# Reading an interface: a nanobody against ThiS

Our target is the sulfur carrier protein ThiS, from a Bacteroidales bacterium: MKIKVNNREKIMPENISITELVKLLNYSDTVGIALALEQEVVPKSDWDKTFLKDGANITIIQATCGG

Our starting binder is this nanobody: QVQLQESGGGLVQAGGSLRLSCAASGSSLSNYAAGWYRQAPGKEREFVAGIDSGGGTAYADSVKGRFTISRDNAKNTVYLQMNSLKPEDTAVYYCAVTRESRGLDLLELLVRMLYWGQGTQVTVSS

In silico complex, binder last:
Amino acid sequence: MKIKVNNREKIMPENISITELVKLLNYSDTVGIALALEQEVVPKSDWDKTFLKDGANITIIQATCGG
Amino acid sequence: QVQLQESGGGLVQAGGSLRLSCAASGSSLSNYAAGWYRQAPGKEREFVAGIDSGGGTAYADSVKGRFTISRDNAKNTVYLQMNSLKPEDTAVYYCAVTRESRGLDLLELLVRMLYWGQGTQVTVSS
């Protein structure tokens, strides 16, 4: 399955959830992470039940607020 | 509807400083969140810094303490002050904005940017 993550194409297993994607991308923890699928924010509570299709466009960032 | 133009990029030695500007036209940014992103060849686009309309900020860990995002709504401009530059900061830097939405915090706004600039090159030599 080909998807785009942060403007770069990646090959992933078929039918993975967003939770599985985040693990495969090696984020050390989920503190300060936000994610959008097709320009629509997906809250963390929905990651386990949101499954990716071929061609999905993912934007993900990790940040600390307040600088 | 919003056009963004970055400026202030260039070549600088490691340890140096640059200030990037992002001038907006077409609409006032007063109800917009803004961010800076960067992309080097062969790498993903990376979040750098973001600022909401109330002045709340967020930074990637790789730049925290070295970079400062700010805005001047009277000039319709967003800035990125970059200090203590390193060769790994070399990239094309893009500014982006999105209209604030009720129910979304700054991090959530930063993953759904609507308008993007064309980018400005920053090159840090060792």

The site consists mainly of target strands, including Ile33 to Ala36 and Thr59 to Gly66, along with loop residues such as Asn6, Asn7 and Val41. The nanobody approaches it with its framework and two loops, CDR2 and CDR3. Numbering runs sequentially along each chain, without an antibody scheme.

Every structure and change in binding here is a model's prediction, not an observation. Each trial makes two swaps in the best design so far and is judged against it.

## Trial 1

We begin with tyrosine 59 to arginine in CDR2 and leucine 110 to arginine in CDR3. Tyr59 makes a backbone hydrogen bond with target Thr64, and Leu110 rests on target Ile61.

The pair is predicted to diminish binding sharply, and no reliable pose emerges. A charge against greasy Ile61 is a plausible problem, though either swap could contribute.

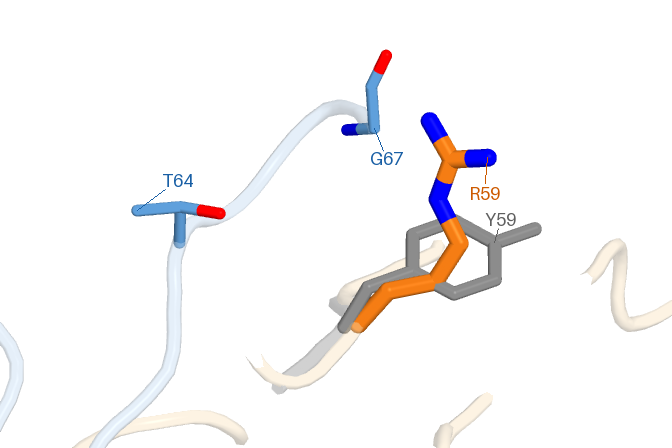
Tyrosine 59 to arginine, laid onto the earlier pose near target Thr64 and Gly67, with the old side chain gray, the new one orange and the target blue. The close-ups each come from a single predicted structure, whose polar contacts are dashed; the text follows the consensus of the predictions, so the two can differ.

## Trial 2

Next come serine 101 to glycine and arginine 112 to lysine. Ser101 has no lasting target contact, while Arg112 lies against target Val41.

This is expected to reduce affinity. Gly101 stays clear, and Lys112 only grazes target Gln39 and Val41. Binder Leu104 leaves Val41, and binder Met113 loses its backbone hydrogen bond to target Gln39. Charge is conserved, so arginine's shape may matter, or glycine may loosen the loop.

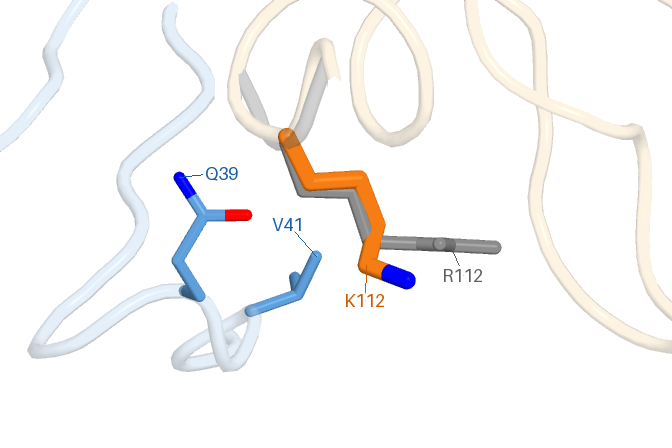
Arginine 112 to lysine, beside target Gln39 and Val41.

## Trial 3

Now take threonine 57 to alanine and valine 111 to tryptophan. Thr57 bonds backbone to backbone with target Gly66. Val111 nestles among target Ala34, Leu35, Ala36, Thr59, Ile60 and Ile61.

Together they are expected to reduce affinity greatly, with no dependable pose. Alanine can still offer a backbone bond, so suspicion falls on fitting tryptophan into valine's space.

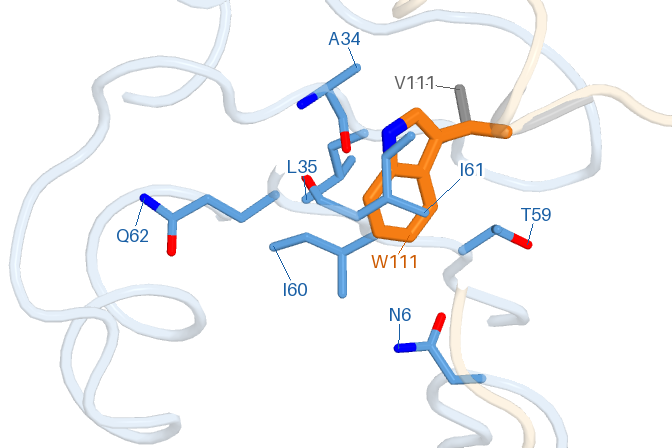
Valine 111 to tryptophan, overlaid on the earlier pose among target Ala34, Leu35 and Thr59 to Gln62.

## Trial 4

Here we try leucine 107 to asparagine and glutamate 108 to leucine. Leu107 touches target Gly32 and Cys65, and Glu108 touches target Val41.

The swaps are predicted to diminish binding severely, and the model cannot place the binder with confidence. Asparagine may suit this nonpolar patch poorly, but we cannot separate that from losing glutamate.

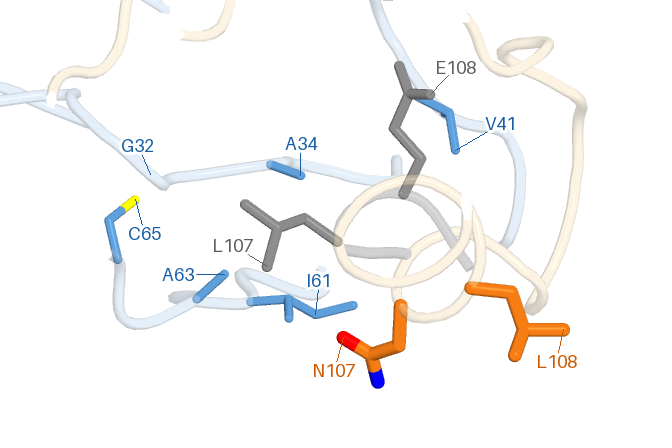
Leucine 107 to asparagine and glutamate 108 to leucine, with target Gly32, Val41 and Cys65.

## Trial 5

Consider leucine 110 to isoleucine with arginine 112 to tryptophan. The old residues meet target Ile61 and Val41, respectively.

This combination is expected to reduce affinity steeply, leaving the pose uncertain. Isoleucine branches closer to the backbone than leucine, and tryptophan is bulky and uncharged. Either might unsettle CDR3, so we stay with the starting design.

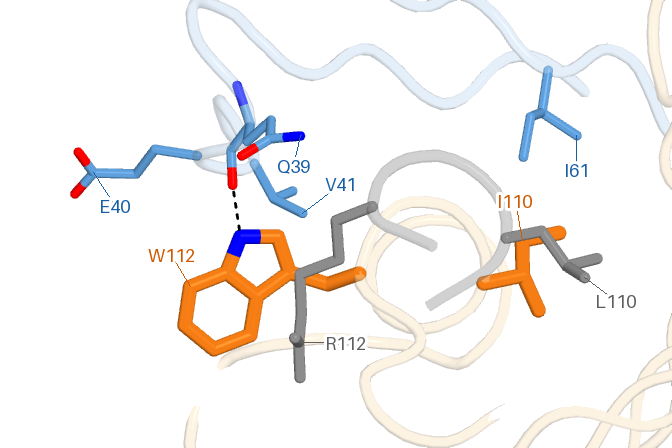
Leucine 110 to isoleucine and arginine 112 to tryptophan, near target Gln39, Val41 and Ile61.

## Trial 6

Our next swaps are tyrosine 59 to leucine and leucine 107 to isoleucine. Tyr59 has its backbone bond to target Thr64, and Leu107 sits on target Gly32 and Cys65.

The pair is predicted to boost binding, and we carry both forward. Leu59 preserves the backbone bond. Ile107 keeps leucine's partners and adds target Ala34, Ile61 and Ala63. Its branching probably fits this nonpolar surface more closely, although the swaps are not tested separately.

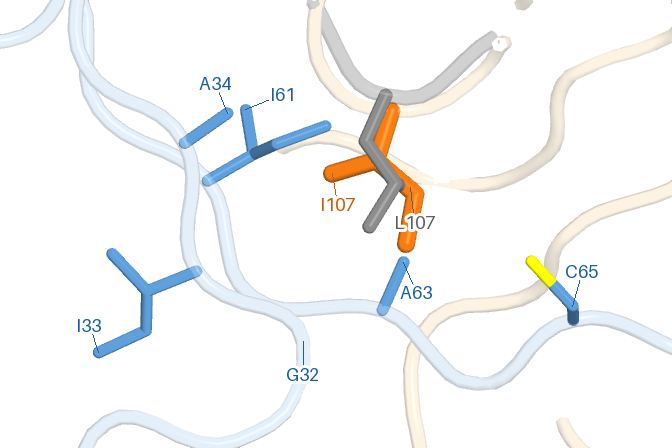
Leucine 107 to isoleucine, among target Gly32, Ala34, Ile61, Ala63 and Cys65.

## Trial 7

From there we make leucine 59 to tyrosine and leucine 110 to phenylalanine. Leu59 bonds to the backbone of target Thr64, and Leu110 contacts target Ile61.

These swaps are expected to reduce affinity. Both interactions survive, and binder Lys64 even gains contact with target Thr64, so the contacts do not explain the loss.

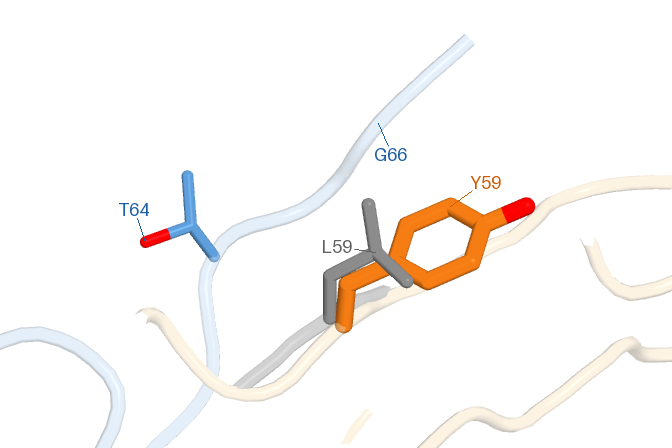
Leucine 59 to tyrosine, near target Thr64 and Gly66.

## Trial 8

What about valine 111 to isoleucine and arginine 112 to phenylalanine? Val111 sits against the target strands around Ala34 and Ile61, with Arg112 on target Val41.

They are predicted to diminish binding substantially. Ile111 loses target Ile60, while Phe112 spreads across target Ala36, Gln39, Glu40 and Val41. In the framework, binder Gln39 and Gly42 lose their hydrogen bonds to target Asn7 and Arg8, and binder Glu44 shifts its bond from target Asn6 to Asn7. The changed CDR3 may nudge the whole binder out of register.

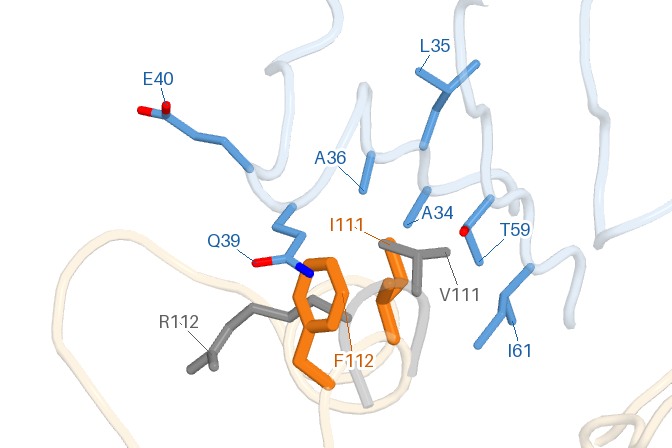
Valine 111 to isoleucine and arginine 112 to phenylalanine, with target Ala34 to Ala36, Gln39, Glu40 and Ile61.

## Trial 9

We turn to threonine 57 to glutamine and valine 111 to tyrosine. Thr57 pairs with the backbone of target Gly66, and Val111 lies between target Ala34 and Ile61.

The result is expected to reduce affinity drastically, and no convincing pose remains. As with tryptophan, a ring at 111 probably lacks room, though glutamine may share the blame.

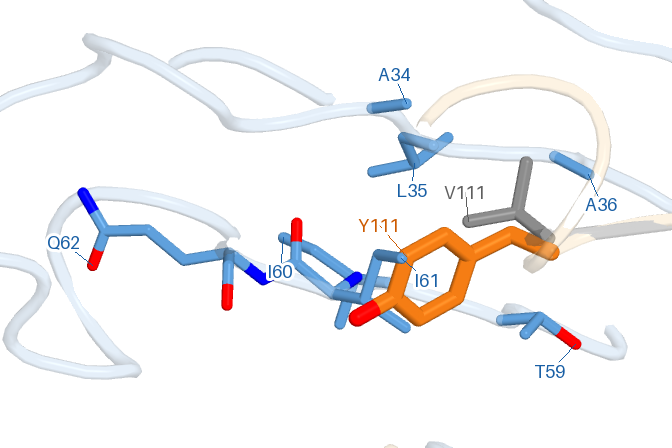
Valine 111 to tyrosine, superimposed on the earlier pose by target Ala34 to Ala36 and Thr59 to Gln62.

## Trial 10

Now come valine 111 to glycine and arginine 112 to glutamate. Val111 contacts both target strands, and Arg112 contacts target Val41.

This is predicted to diminish binding heavily, without a trustworthy pose. Glycine would leave valine's space empty, and glutamate would put a negative charge near target Glu40. Both could be costly.

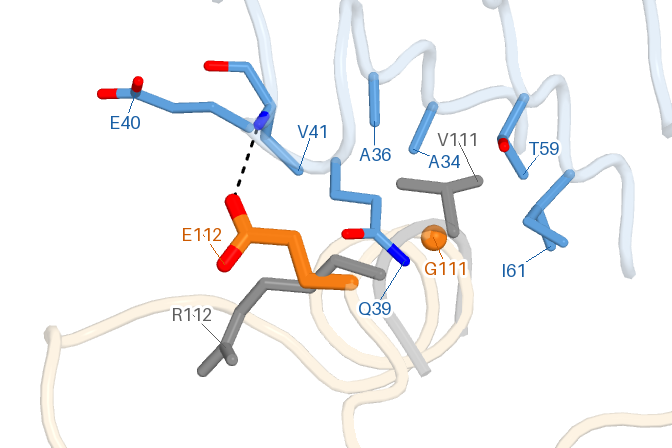
Valine 111 to glycine and arginine 112 to glutamate, near target Ala34, Glu40, Val41 and Ile61.

## Trial 11

Take threonine 57 to tyrosine with leucine 110 to serine. Thr57 makes its backbone bond to target Gly66, and Leu110 covers target Ile61.

The two are expected to reduce affinity greatly, and again the binder has no settled placement. Small, polar serine probably covers Ile61 poorly, which makes tyrosine's own effect hard to judge.

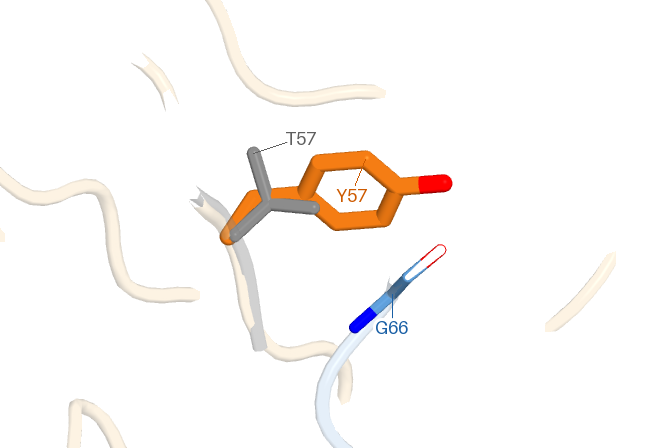
Threonine 57 to tyrosine, set onto the earlier pose beside target Gly66.

## Trial 12

Here the swaps are glutamate 108 to tryptophan and arginine 112 to leucine. Both old residues lean on target Val41.

They are predicted to diminish binding sharply. Each keeps Val41, with Trp108 adding target Ala34 and Leu112 adding target Gln39. However, binder Leu104 leaves Val41, and binder Ile107 leaves target Ala63 and Cys65. The new side chains seem to gain contact at their neighbors' expense.

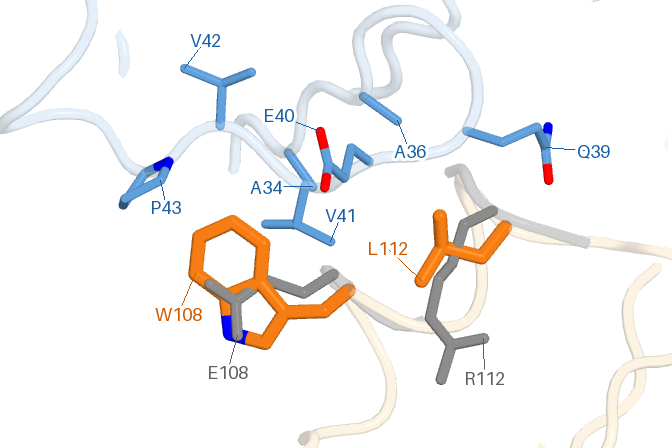
Glutamate 108 to tryptophan and arginine 112 to leucine, around target Ala34, Gln39 and Val41.

## Trial 13

Next we pair threonine 57 to tryptophan with glutamate 100 to arginine. Thr57 offers only its backbone bond to target Gly66, and Glu100 has no persistent target contact.

This is expected to enhance affinity, and both swaps join the best design so far. Trp57 keeps the bond and lies across target Cys65, Gly66 and Gly67, while binder Lys64 reaches target Thr64. Glycines leave their backbone exposed, which probably suits a broad, flat ring. Arg100 makes no lasting contact, though it could act indirectly.

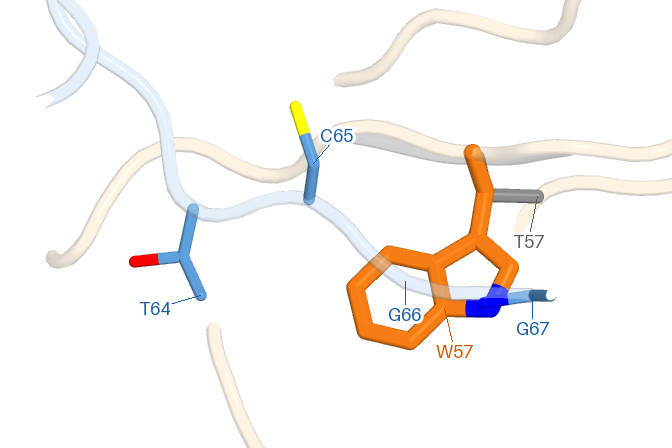
Threonine 57 to tryptophan, alongside target Thr64 to Gly67.

## Trial 14

We follow with tryptophan 57 to arginine and leucine 110 to phenylalanine. Trp57 covers the target's last three residues, and Leu110 meets target Ile61.

The pair is predicted to diminish binding. Arg57 retains the backbone bond but packs only against Gly67, and Phe110 stays on Ile61. Binder Leu106 and Glu108 pick up target Cys65 and Ala34, respectively, apparently too little to compensate. Losing the tryptophan's coverage may matter, as may the phenylalanine.

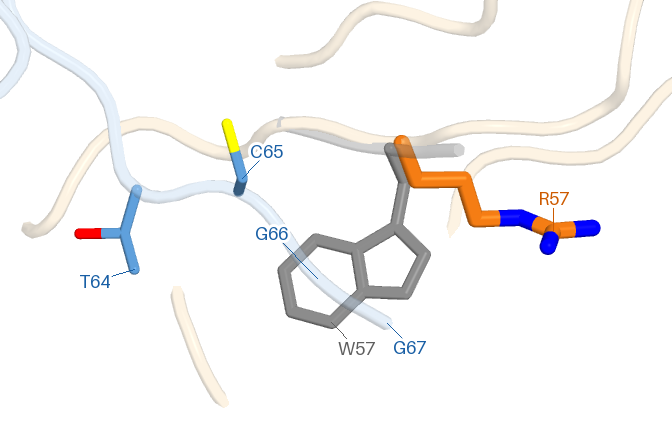
Tryptophan 57 to arginine, beside target Thr64 to Gly67.

## Trial 15

Now try tryptophan 57 to histidine and isoleucine 107 to leucine. Trp57 spans target Cys65 to Gly67, and Ile107 touches target Gly32, Ala34, Ile61, Ala63 and Cys65.

These are expected to reduce affinity. His57 keeps the backbone bond but covers only Gly66, and Leu107 retreats to Gly32 and Cys65. Binder Ala58 gains Cys65, while binder Lys64 leaves target Thr64. Thinner packing at both swapped positions is the likely cause.

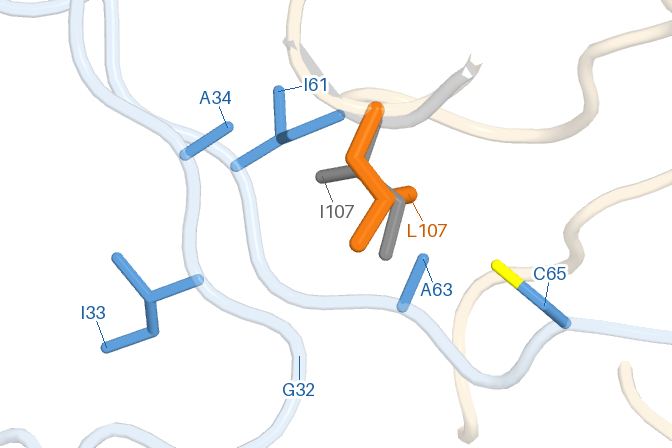
Isoleucine 107 to leucine, among target Gly32, Ala34, Ile61, Ala63 and Cys65.

## Trial 16

Consider tryptophan 57 to threonine and leucine 59 to tyrosine. The old residues bond to the backbone of target Gly66 and Thr64, respectively, and Trp57 also covers target Cys65 to Gly67.

This combination is predicted to diminish binding. Both backbone bonds persist, but the ring's packing disappears, which points toward position 57.

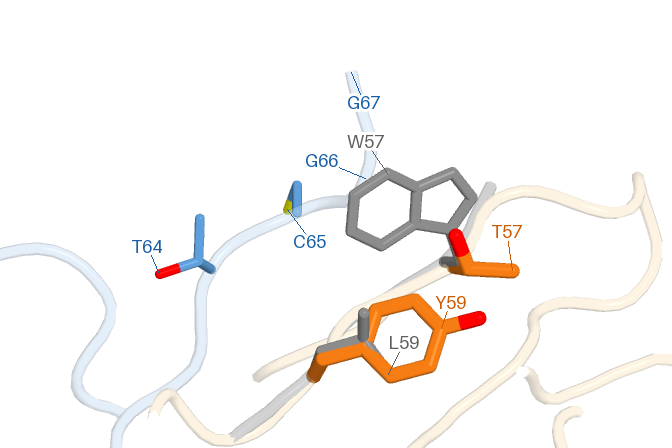
Tryptophan 57 to threonine and leucine 59 to tyrosine, along target Thr64 to Gly67.

## Trial 17

Here tryptophan 57 to threonine comes with isoleucine 107 to leucine. Trp57 lies on the target's tail, and Ile107 reaches across its two strands.

The swaps are expected to reduce affinity. Thr57 keeps just the backbone bond, and Leu107 just target Gly32 and Cys65. Binder Ala58 gains Cys65, but binder Met113 loses its bond to target Gln39. Again, reduced coverage probably contributes.

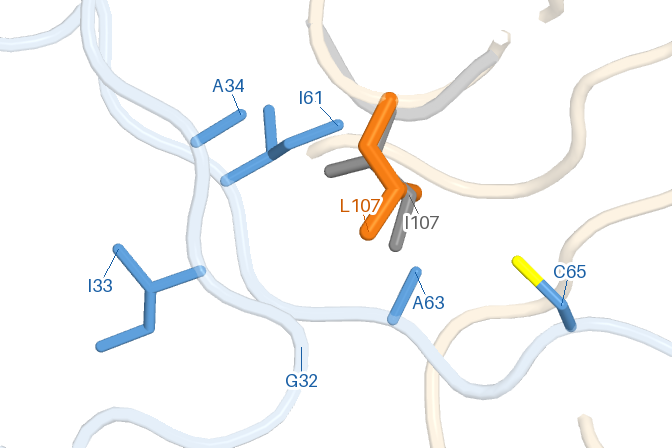
Isoleucine 107 to leucine, with target Gly32 to Ala34, Ile61 and Cys65.

## Trial 18

We now make leucine 59 to tyrosine and leucine 114 to aspartate. Leu59 has its backbone bond to target Thr64, while Leu114 has no regular target contact.

Together they are predicted to boost binding, so we keep both. Tyr59 maintains the bond, and Asp114 merely brushes target Gln39. Binder Trp57 extends to target Thr64, and binder Ile107 gains target Ile33, though it no longer holds Ala63 or Cys65. A subtle repositioning may help, but the contacts do not tell us which swap is responsible.

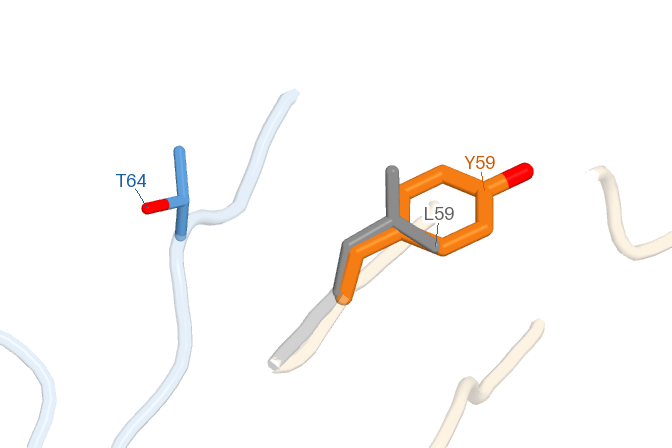
Leucine 59 to tyrosine, next to target Thr64.

## Trial 19

Take isoleucine 107 to histidine and leucine 110 to valine. Ile107 rests on target Gly32, Ile33, Ala34 and Ile61, and Leu110 shares Ile61.

This is expected to reduce affinity severely, with no reliable pose. A polar ring and a shortened side chain may both weaken the nonpolar packing around Ile61.

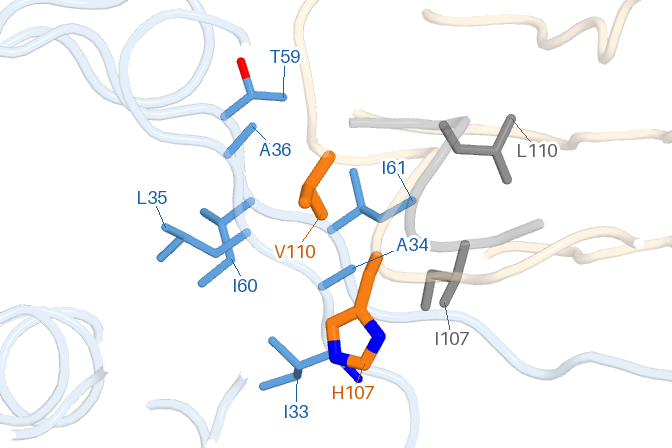
Isoleucine 107 to histidine and leucine 110 to valine, placed on the earlier pose near target Ile33, Ala34 and Ile61.

## What this target wants

The best design overall comes from trial 18: QVQLQESGGGLVQAGGSLRLSCAASGSSLSNYAAGWYRQAPGKEREFVAGIDSGGGWAYADSVKGRFTISRDNAKNTVYLQMNSLKPEDTAVYYCAVTRRSRGLDLIELLVRMDYWGQGTQVTVSS

It differs from the start at Trp57, Arg100, Ile107 and Asp114, with position 59 back at tyrosine. Its modelled interface is confident, and it is expected to enhance affinity greatly over the start.

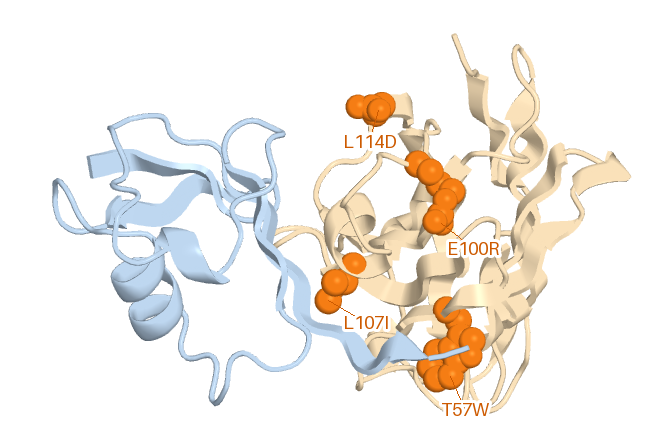
The final complex, with the target pale blue, the binder pale orange and the side chains that differ from the start as orange spheres.

The predictions favor closely fitted aliphatic side chains on the target's strands: isoleucine at binder position 107, leucine at 110 and valine at 111. Around target Val41, they favor keeping binder Leu104, Glu108 and Arg112.

In CDR2, they favor tryptophan at 57, lying over the target's glycine tail. Position 59 bonds through its backbone and accepts tyrosine or leucine. Binder Arg100 and Asp114 arrive in favorable pairs, but their own contributions remain unresolved.

The framework, never swapped here, also carries the interface. Binder Gln39, Gly42, Glu44 and Arg45 hydrogen-bond to target Asn6 through Arg8, and Glu44 forms a salt bridge with target Lys10. Binder Phe47 rests on target Ile61 and Ala63, while binder Asp61 and Lys64 meet target Thr64.

Bearing in mind that every swap had a partner, the predictions argue against polar residues at 107 or 110, resizing 111, replacing Arg112, and any added bulk that pushes neighboring contacts off the target.